# Substitutions in an antibody against a CopC domain protein

The target is a CopC domain-containing protein from Burkholderiaceae, possibly just one domain of it: MSSPAKVRILFDGPLEPSFTTLTVTDASGKRVNVDKASVDPQQPAVVSVALPPLVAGHYTVHWAAVASDGHRTHGDYSFDVK

The starting binder is an antibody Fv with heavy and light variable domains: VH: QVQLVQSGAEVKKPGASVKVSCKASGYTFTDYVMNWVRQAPGQGLEWMGWISPANGKTNYAQKVQGRVTMTADTSTSTAYMDLRSLRSDDTAVYYCARLFIAGYVWWFDVWGQGTTVTVSS VL: DIVMTQTPLSLSVTPGQPASISCKSSQSVEDDQGNSYLYWYLQKPGQPPQLLIYKASNRASGVPDRFSGSGSGTDFTLKISRVEAEDVGIYYCMQSFTLRFTFGQGTKVEIK

Backbone model:
Amino acid sequence: MSSPAKVRILFDGPLEPSFTTLTVTDASGKRVNVDKASVDPQQPAVVSVALPPLVAGHYTVHWAAVASDGHRTHGDYSFDVK
Amino acid sequence: QVQLVQSGAEVKKPGASVKVSCKASGYTFTDYVMNWVRQAPGQGLEWMGWISPANGKTNYAQKVQGRVTMTADTSTSTAYMDLRSLRSDDTAVYYCARLFIAGYVWWFDVWGQGTTVTVSS
Amino acid sequence: DIVMTQTPLSLSVTPGQPASISCKSSQSVEDDQGNSYLYWYLQKPGQPPQLLIYKASNRASGVPDRFSGSGSGTDFTLKISRVEAEDVGIYYCMQSFTLRFTFGQGTKVEIK
């Protein structure tokens, strides 16, 4: 894919923004998202993080979500930039 | 270098209130949750609650619910803990502590120097 | 709130001997994926607490390998394989499984 401007994840319920995280790392493990991820109060089940223009390579998204009831989940997935 | 600097010692009578400040420096204040933990003389640590400076949201320990208010002033990067209706068993050292969030793992990585509050008649 | 219970509350150890501290939670602090949100801190005399162990068994940066954590669910143990003079202080377990964190009562470790 081309360099995405952001990563956005939709969850099945509202999130606790202060404890929900979303980061992106390159193949060497260096974090590439400049600012902290955010949860829009108008879309409380969505977390997103802005990305700068990315060079071609392999990237890993690291997410940890905390639901408003305190339930915690986490995972990883990856994407490639051409 | 991340630093938390707290206000000075307080001596109060029962029934009074105390407001302890915690000034943060060396990091983005709104990126981290601030916690308050107290320690009575010769006793263990007691978590009191947290505040998120980003949105003002708080969560308080059951034992102090109704007597505590935590606030944050983002313009001065300062967190406050206001404890009301003081009793002698509120005598303690009060710490602010930054919650470090490493994905789904959380711990207190930076602590203030502590503020001694003495409640005596 | 989750109650954290430490035993013993006080421990007197000959230098170079092992020490073991138990922490039990009133309910599980383990998620569906097997992660235990259990932490150990050391508070040295006159200092704020410092992190030793996170996620029950992982040493924090700079912590000597004589410290080890184990356990899962509700039962956790901190071991010091050889107690040194610098290890004196009060050890606390803490849970962050809920958004209302709680500490154990503390275990005071002294050299005899």

The site includes the target's loop residues Glu16, Ser18, Phe19 and Lys36 and its strand residues Val66, Arg72 and His74. At the start, heavy Val33, Trp50, Leu99, Ile101 and Trp106 gather around target Phe19, joined by light Leu99. CDR-H3 and the light chain meet target Arg72 and His74.

Antibody residues are marked heavy or light and numbered sequentially along each chain. Each variant is compared with its parent, the best design up to that point. All structures are predicted, and every verdict on binding is computed from them rather than measured.

## 1. Heavy Asn55Asp/heavy Tyr104Asp/light Ser96Val

Does this variant represent an improvement in binding to the target?

Yes, a predicted improvement, and it becomes the parent. Heavy position 55 in CDR-H2 goes from grazing target Pro17 and Ser18 to grazing only Ser18. Heavy Asp104 in CDR-H3 and light Val96 in CDR-L3 keep their predecessors' backbone hydrogen bonds to target Arg72. The tyrosine's packing on target His74 disappears, as does that of light Leu99 on target Gly70. These contacts do not explain the gain, and no single substitution can take the credit.

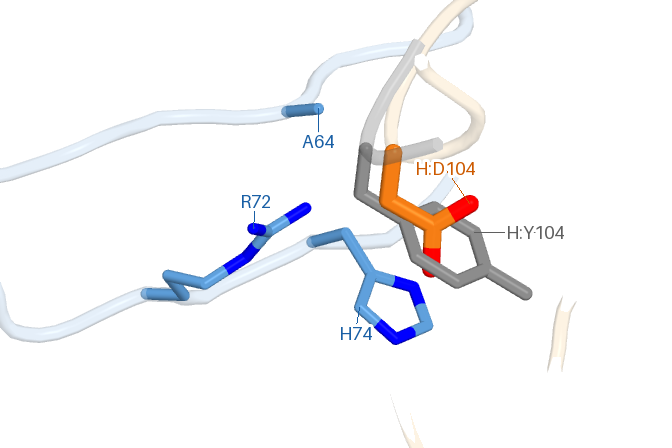
Heavy Tyr104Asp, with the old side chain in gray, the new one in orange, and target Ala64, Arg72 and His74 in blue. Throughout, dashed lines are the polar contacts of just the one model drawn; a bond that most other predictions lack is treated as absent in the text.

## 2. Light Asn35Lys

Would light Asn35Lys be a step backward for this binder?

No, the prediction is more like standing still. This CDR-L1 residue trades a hydrogen bond to target His74 for packing against it, apparently an even exchange. The parent stays.

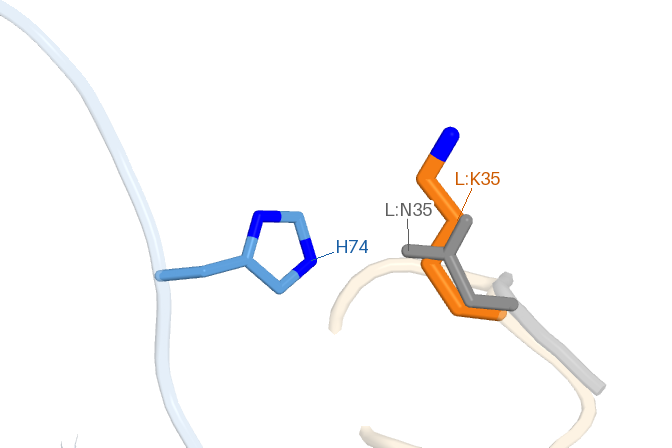
Light Asn35Lys beside target His74.

## 3. Heavy Asp55Leu/heavy Gly103Thr/light Gln33Asn

If we swap in this variant, does the binder hold onto the target any differently?

Yes, its predicted hold weakens, so the parent stays. Heavy Leu55 packs against target Pro17 where aspartate grazes Ser18. Heavy Thr103, like glycine, only brushes target Thr21 and Ala64. In CDR-L1, light Gln33 packs against target His74 and hydrogen-bonds to its backbone and side chain, whereas the shorter asparagine hardly reaches it. Heavy Asp104 also loses its backbone bond to target Arg72. The lost histidine contacts are a plausible cause, but no substitution is isolated.

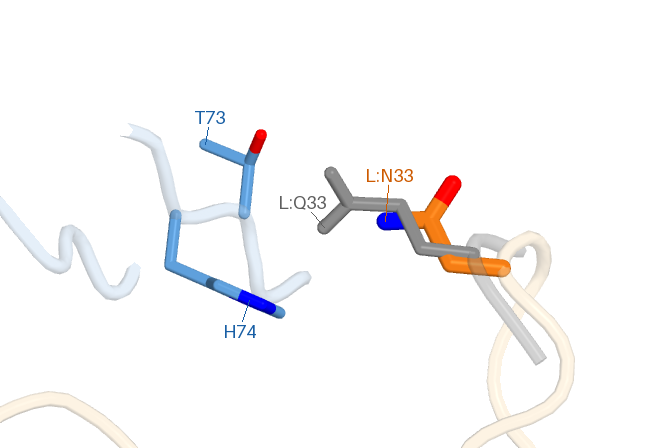
Light Gln33Asn with target Thr73 and His74.

## 4. Light Asp32Ser

Would dropping light Asp32Ser from the panel mean missing a better binder?

No, it is expected to bind about the same and is left out. The CDR-L1 aspartate only skims target His71, and serine makes no lasting contact, so little seems to be at stake here.

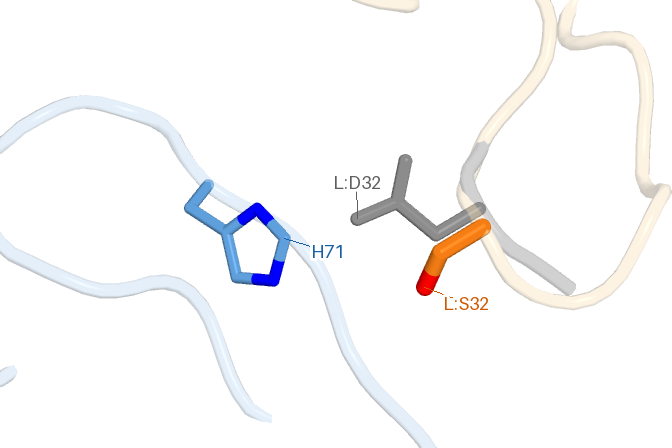
Light Asp32Ser near target His71.

## 5. Heavy Gly103Asp

Judge the heavy Gly103Asp variant: does binding to the target drop?

No, predicted binding holds steady, and glycine stays. In CDR-H3, aspartate brushes target Thr23 and His62 as well as the Thr21 and Ala64 that glycine skims. There appears to be room for a side chain, but this one finds no firm partner.

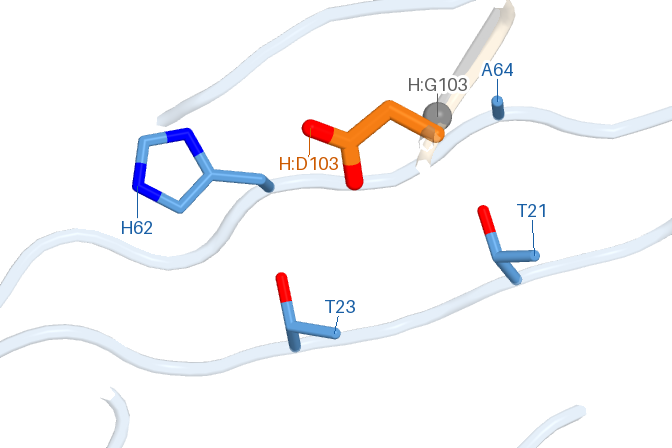
Heavy Gly103Asp with target Thr21, Thr23, His62 and Ala64.

## 6. Heavy Trp50Gln

Does heavy Trp50Gln improve binding to the target?

No, modelled binding is neither better nor worse, and the parent stands. The CDR-H2 tryptophan rests against target Phe19, which glutamine scarcely reaches. The other residues around that ring may cover it well enough.

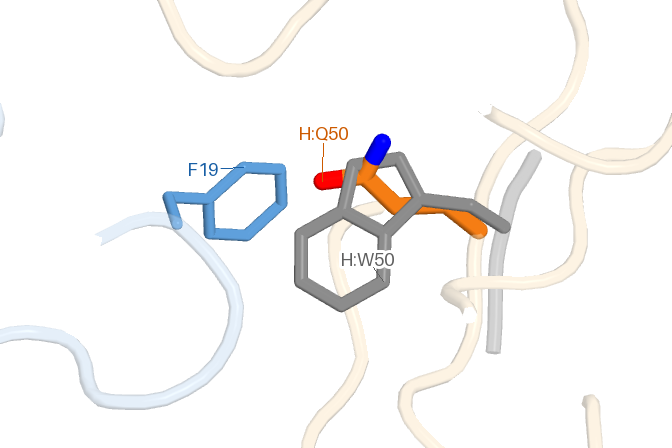
Heavy Trp50Gln beside target Phe19.

## 7. Heavy Asp55His

Would heavy Asp55His set this binder back?

No, predicted binding stays level, and aspartate remains. Histidine turns a glancing contact with target Ser18 into a hydrogen bond and packs against target Pro17. Heavy Asp104 meanwhile loses its backbone bond to target Arg72, so the gains and the loss may cancel.

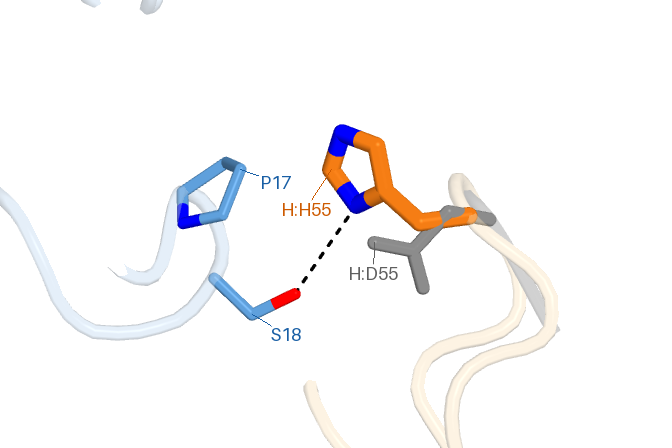
Heavy Asp55His with target Pro17 and Ser18.

## 8. Heavy Ile101Asn

With heavy Ile101Asn swapped in, does the binder hold on any differently?

Yes, its modelled grip loosens, so isoleucine stays. That CDR-H3 side chain packs against target Phe19, while asparagine only grazes target Ser18 and Thr21. A polar amide is probably a poor replacement for hydrocarbon against a nonpolar ring.

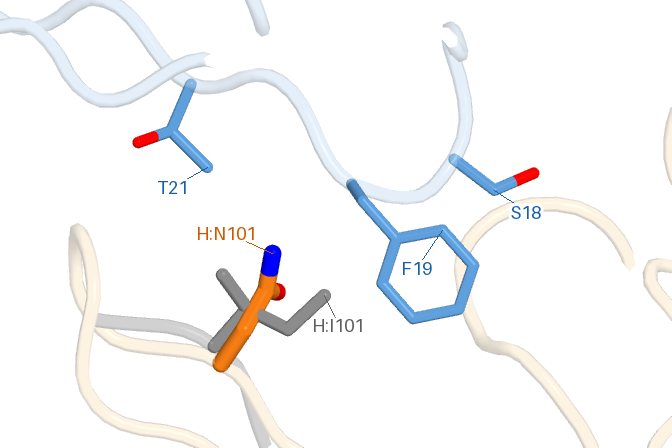
Heavy Ile101Asn with target Ser18, Phe19 and Thr21.

## 9. Heavy Gly103Lys

If we leave heavy Gly103Lys off the panel, do we miss a better binder?

Yes, it is predicted to bind better and becomes the parent. Where glycine merely skims target Thr21 and Ala64, lysine lies against target Trp63 and His74 and forms a salt bridge with target Asp76. Its length and positive charge probably supply what glycine and aspartate cannot at this position.

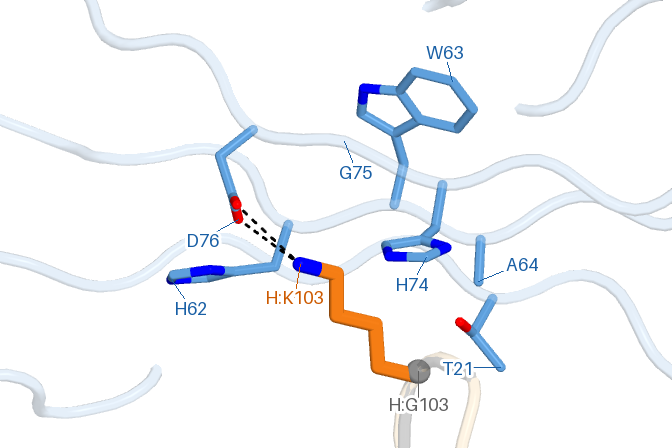
Heavy Gly103Lys with target residues including Trp63, His74 and Asp76.

## 10. Heavy Val33His/Asp104Asn/Trp106Val

Judge this variant: does binding to the target fall?

Yes, predicted binding falls sharply, and the parent stays. In the parent, heavy Val33 packs against target Phe19, heavy Asp104 engages target Arg72 and His74, and heavy Trp106 spans target Phe19, Val66 and Arg72. The variant cannot be placed reliably on the target, so its contacts are unknown and the blame cannot be divided.

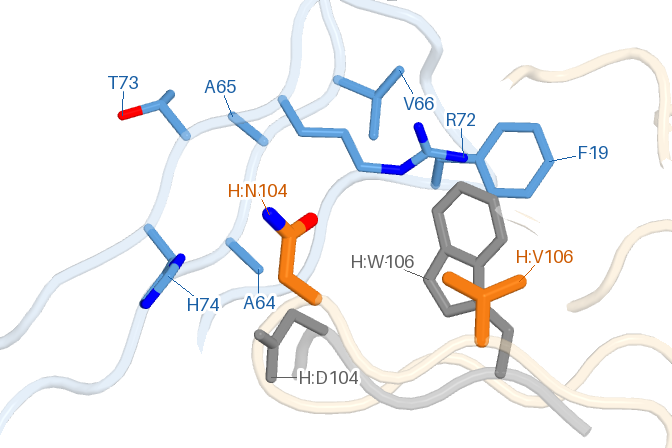
Heavy Asp104Asn/Trp106Val with target residues including Phe19, Val66, Arg72 and His74.

## 11. Light Asn35Asp

Does the light Asn35Asp variant represent an improvement in binding?

Yes, a computed improvement, and it is the new parent. Both side chains hydrogen-bond to target His74, while heavy Lys103 stops packing against that histidine. A carboxylate might accept the bond more strongly, but the contacts alone do not explain the gain.

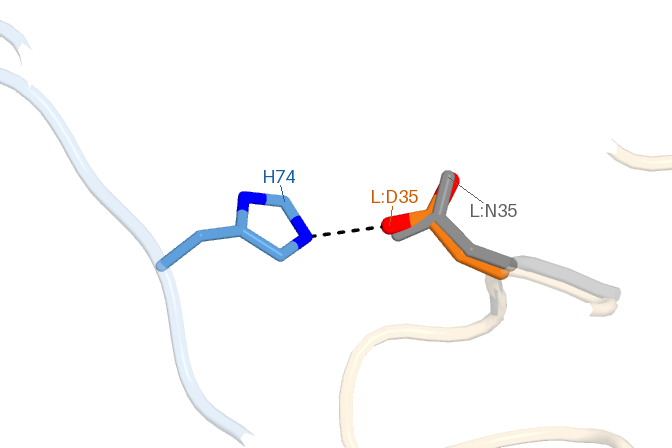
Light Asn35Asp beside target His74.

## 12. Heavy Trp106Val

Would heavy Trp106Val on its own be a step backward?

Yes, predicted binding worsens, and tryptophan stays. Its broad ring in CDR-H3 covers target Phe19, Val66 and Arg72, whereas valine keeps no stable contact and is probably too small. Light Phe97 gains a backbone hydrogen bond to target Arg72 and light Phe101 packs against target Phe19, apparently without making up the loss.

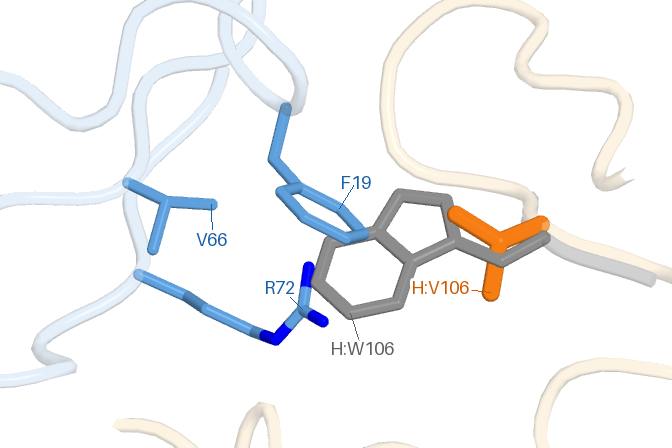
Heavy Trp106Val with target Phe19, Val66 and Arg72.

## 13. Heavy Val33Tyr

If we swap in heavy Val33Tyr, does the binder's hold change?

Yes, its predicted hold is far weaker, so valine stays. In CDR-H1, tyrosine keeps valine's contact with target Phe19 and adds packing and a hydrogen bond to target Ser18. However, heavy Ser52 loses its own bond to that serine, and light Leu99 comes away from target Glu16 and Val66. The bulky ring may push the surrounding interface out of position.

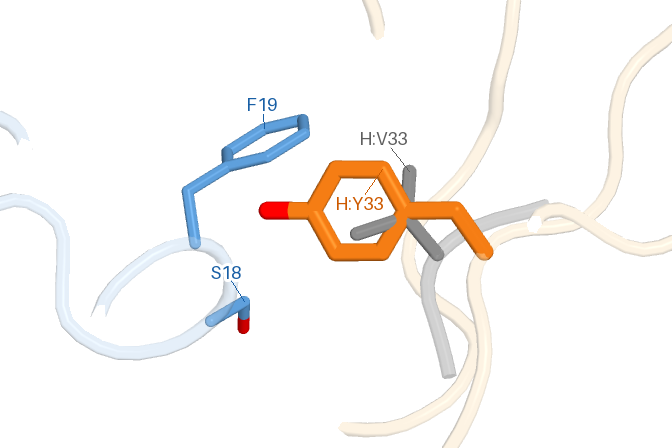
Heavy Val33Tyr with target Ser18 and Phe19.

## 14. Heavy Trp106Tyr

Would dropping heavy Trp106Tyr mean missing a better binder?

No, expected binding is about the same, and the parent stands. Tyrosine gives up target Val66 but still packs against target Phe19 and Arg72, adding a hydrogen bond to the arginine. Light Phe97 also engages that arginine, while heavy Asp104 loses its hydrogen bonds to target Arg72 and His74. Unlike valine, another aromatic ring seems able to fill this space.

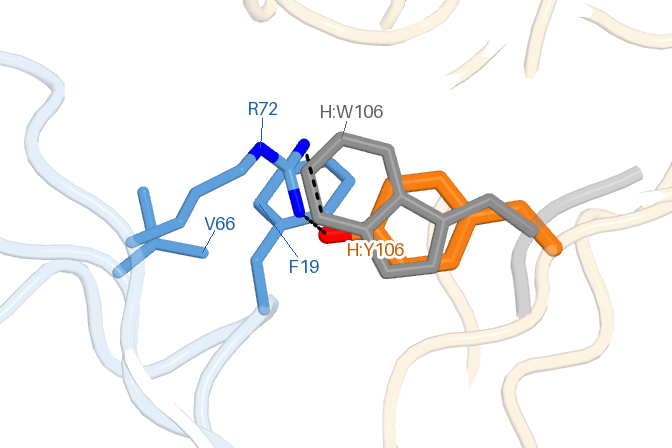
Heavy Trp106Tyr with target Phe19, Val66 and Arg72.

## 15. Light Asp35Ser

Judge the light Asp35Ser variant: does binding drop?

No, computed binding holds steady, and aspartate stays. Serine keeps the hydrogen bond to target His74, and light Asp31 gains one to that histidine as heavy Asp104 loses its own. A negative charge at light position 35 therefore seems dispensable.

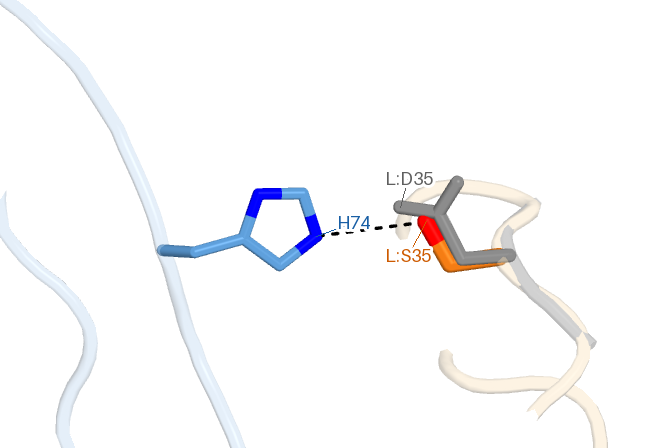
Light Asp35Ser beside target His74.

## Which design comes out best?

The best design carries heavy Asn55Asp/Gly103Lys/Tyr104Asp and light Asn35Asp/Ser96Val. It is predicted to bind far better than the starting antibody, though confidence in its modelled interface is only moderate.

Its sequence is: VH: QVQLVQSGAEVKKPGASVKVSCKASGYTFTDYVMNWVRQAPGQGLEWMGWISPADGKTNYAQKVQGRVTMTADTSTSTAYMDLRSLRSDDTAVYYCARLFIAKDVWWFDVWGQGTTVTVSS VL: DIVMTQTPLSLSVTPGQPASISCKSSQSVEDDQGDSYLYWYLQKPGQPPQLLIYKASNRASGVPDRFSGSGSGTDFTLKISRVEAEDVGIYYCMQVFTLRFTFGQGTKVEIK

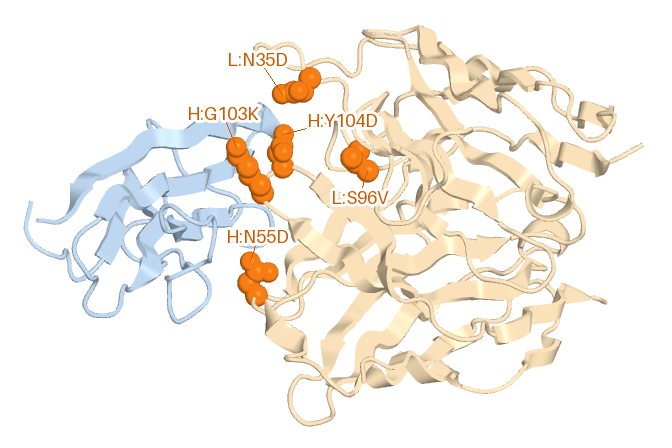
The whole final complex, with the target in pale blue, the binder in pale orange and the substituted side chains as orange spheres.

## What does this target want from a binder?

The predictions favor a snug, largely nonpolar pocket around target Phe19, with compact valine at heavy 33, hydrophobic isoleucine at heavy 101, and tryptophan or tyrosine at heavy 106. Along the target's strands, they favor a long, positive side chain at heavy 103 that reaches target Asp76. They also favor polar partners for target His74: glutamine at light 33, and aspartate or serine at light 35.

Heavy Asp104 and light Val96 hold target Arg72 through backbone bonds, though their side chains' separate contributions are unknown. Heavy Asp31, Ser52 and Lys57, never varied, meet target Lys36, Ser18 and Glu16 respectively. Heavy 50, heavy 55 and light 32 tolerate the single substitutions tried.

The predictions argue against a small side chain at heavy 106, a polar one at heavy 101 and, most strongly, a bulky ring at heavy 33, even when it adds contacts of its own.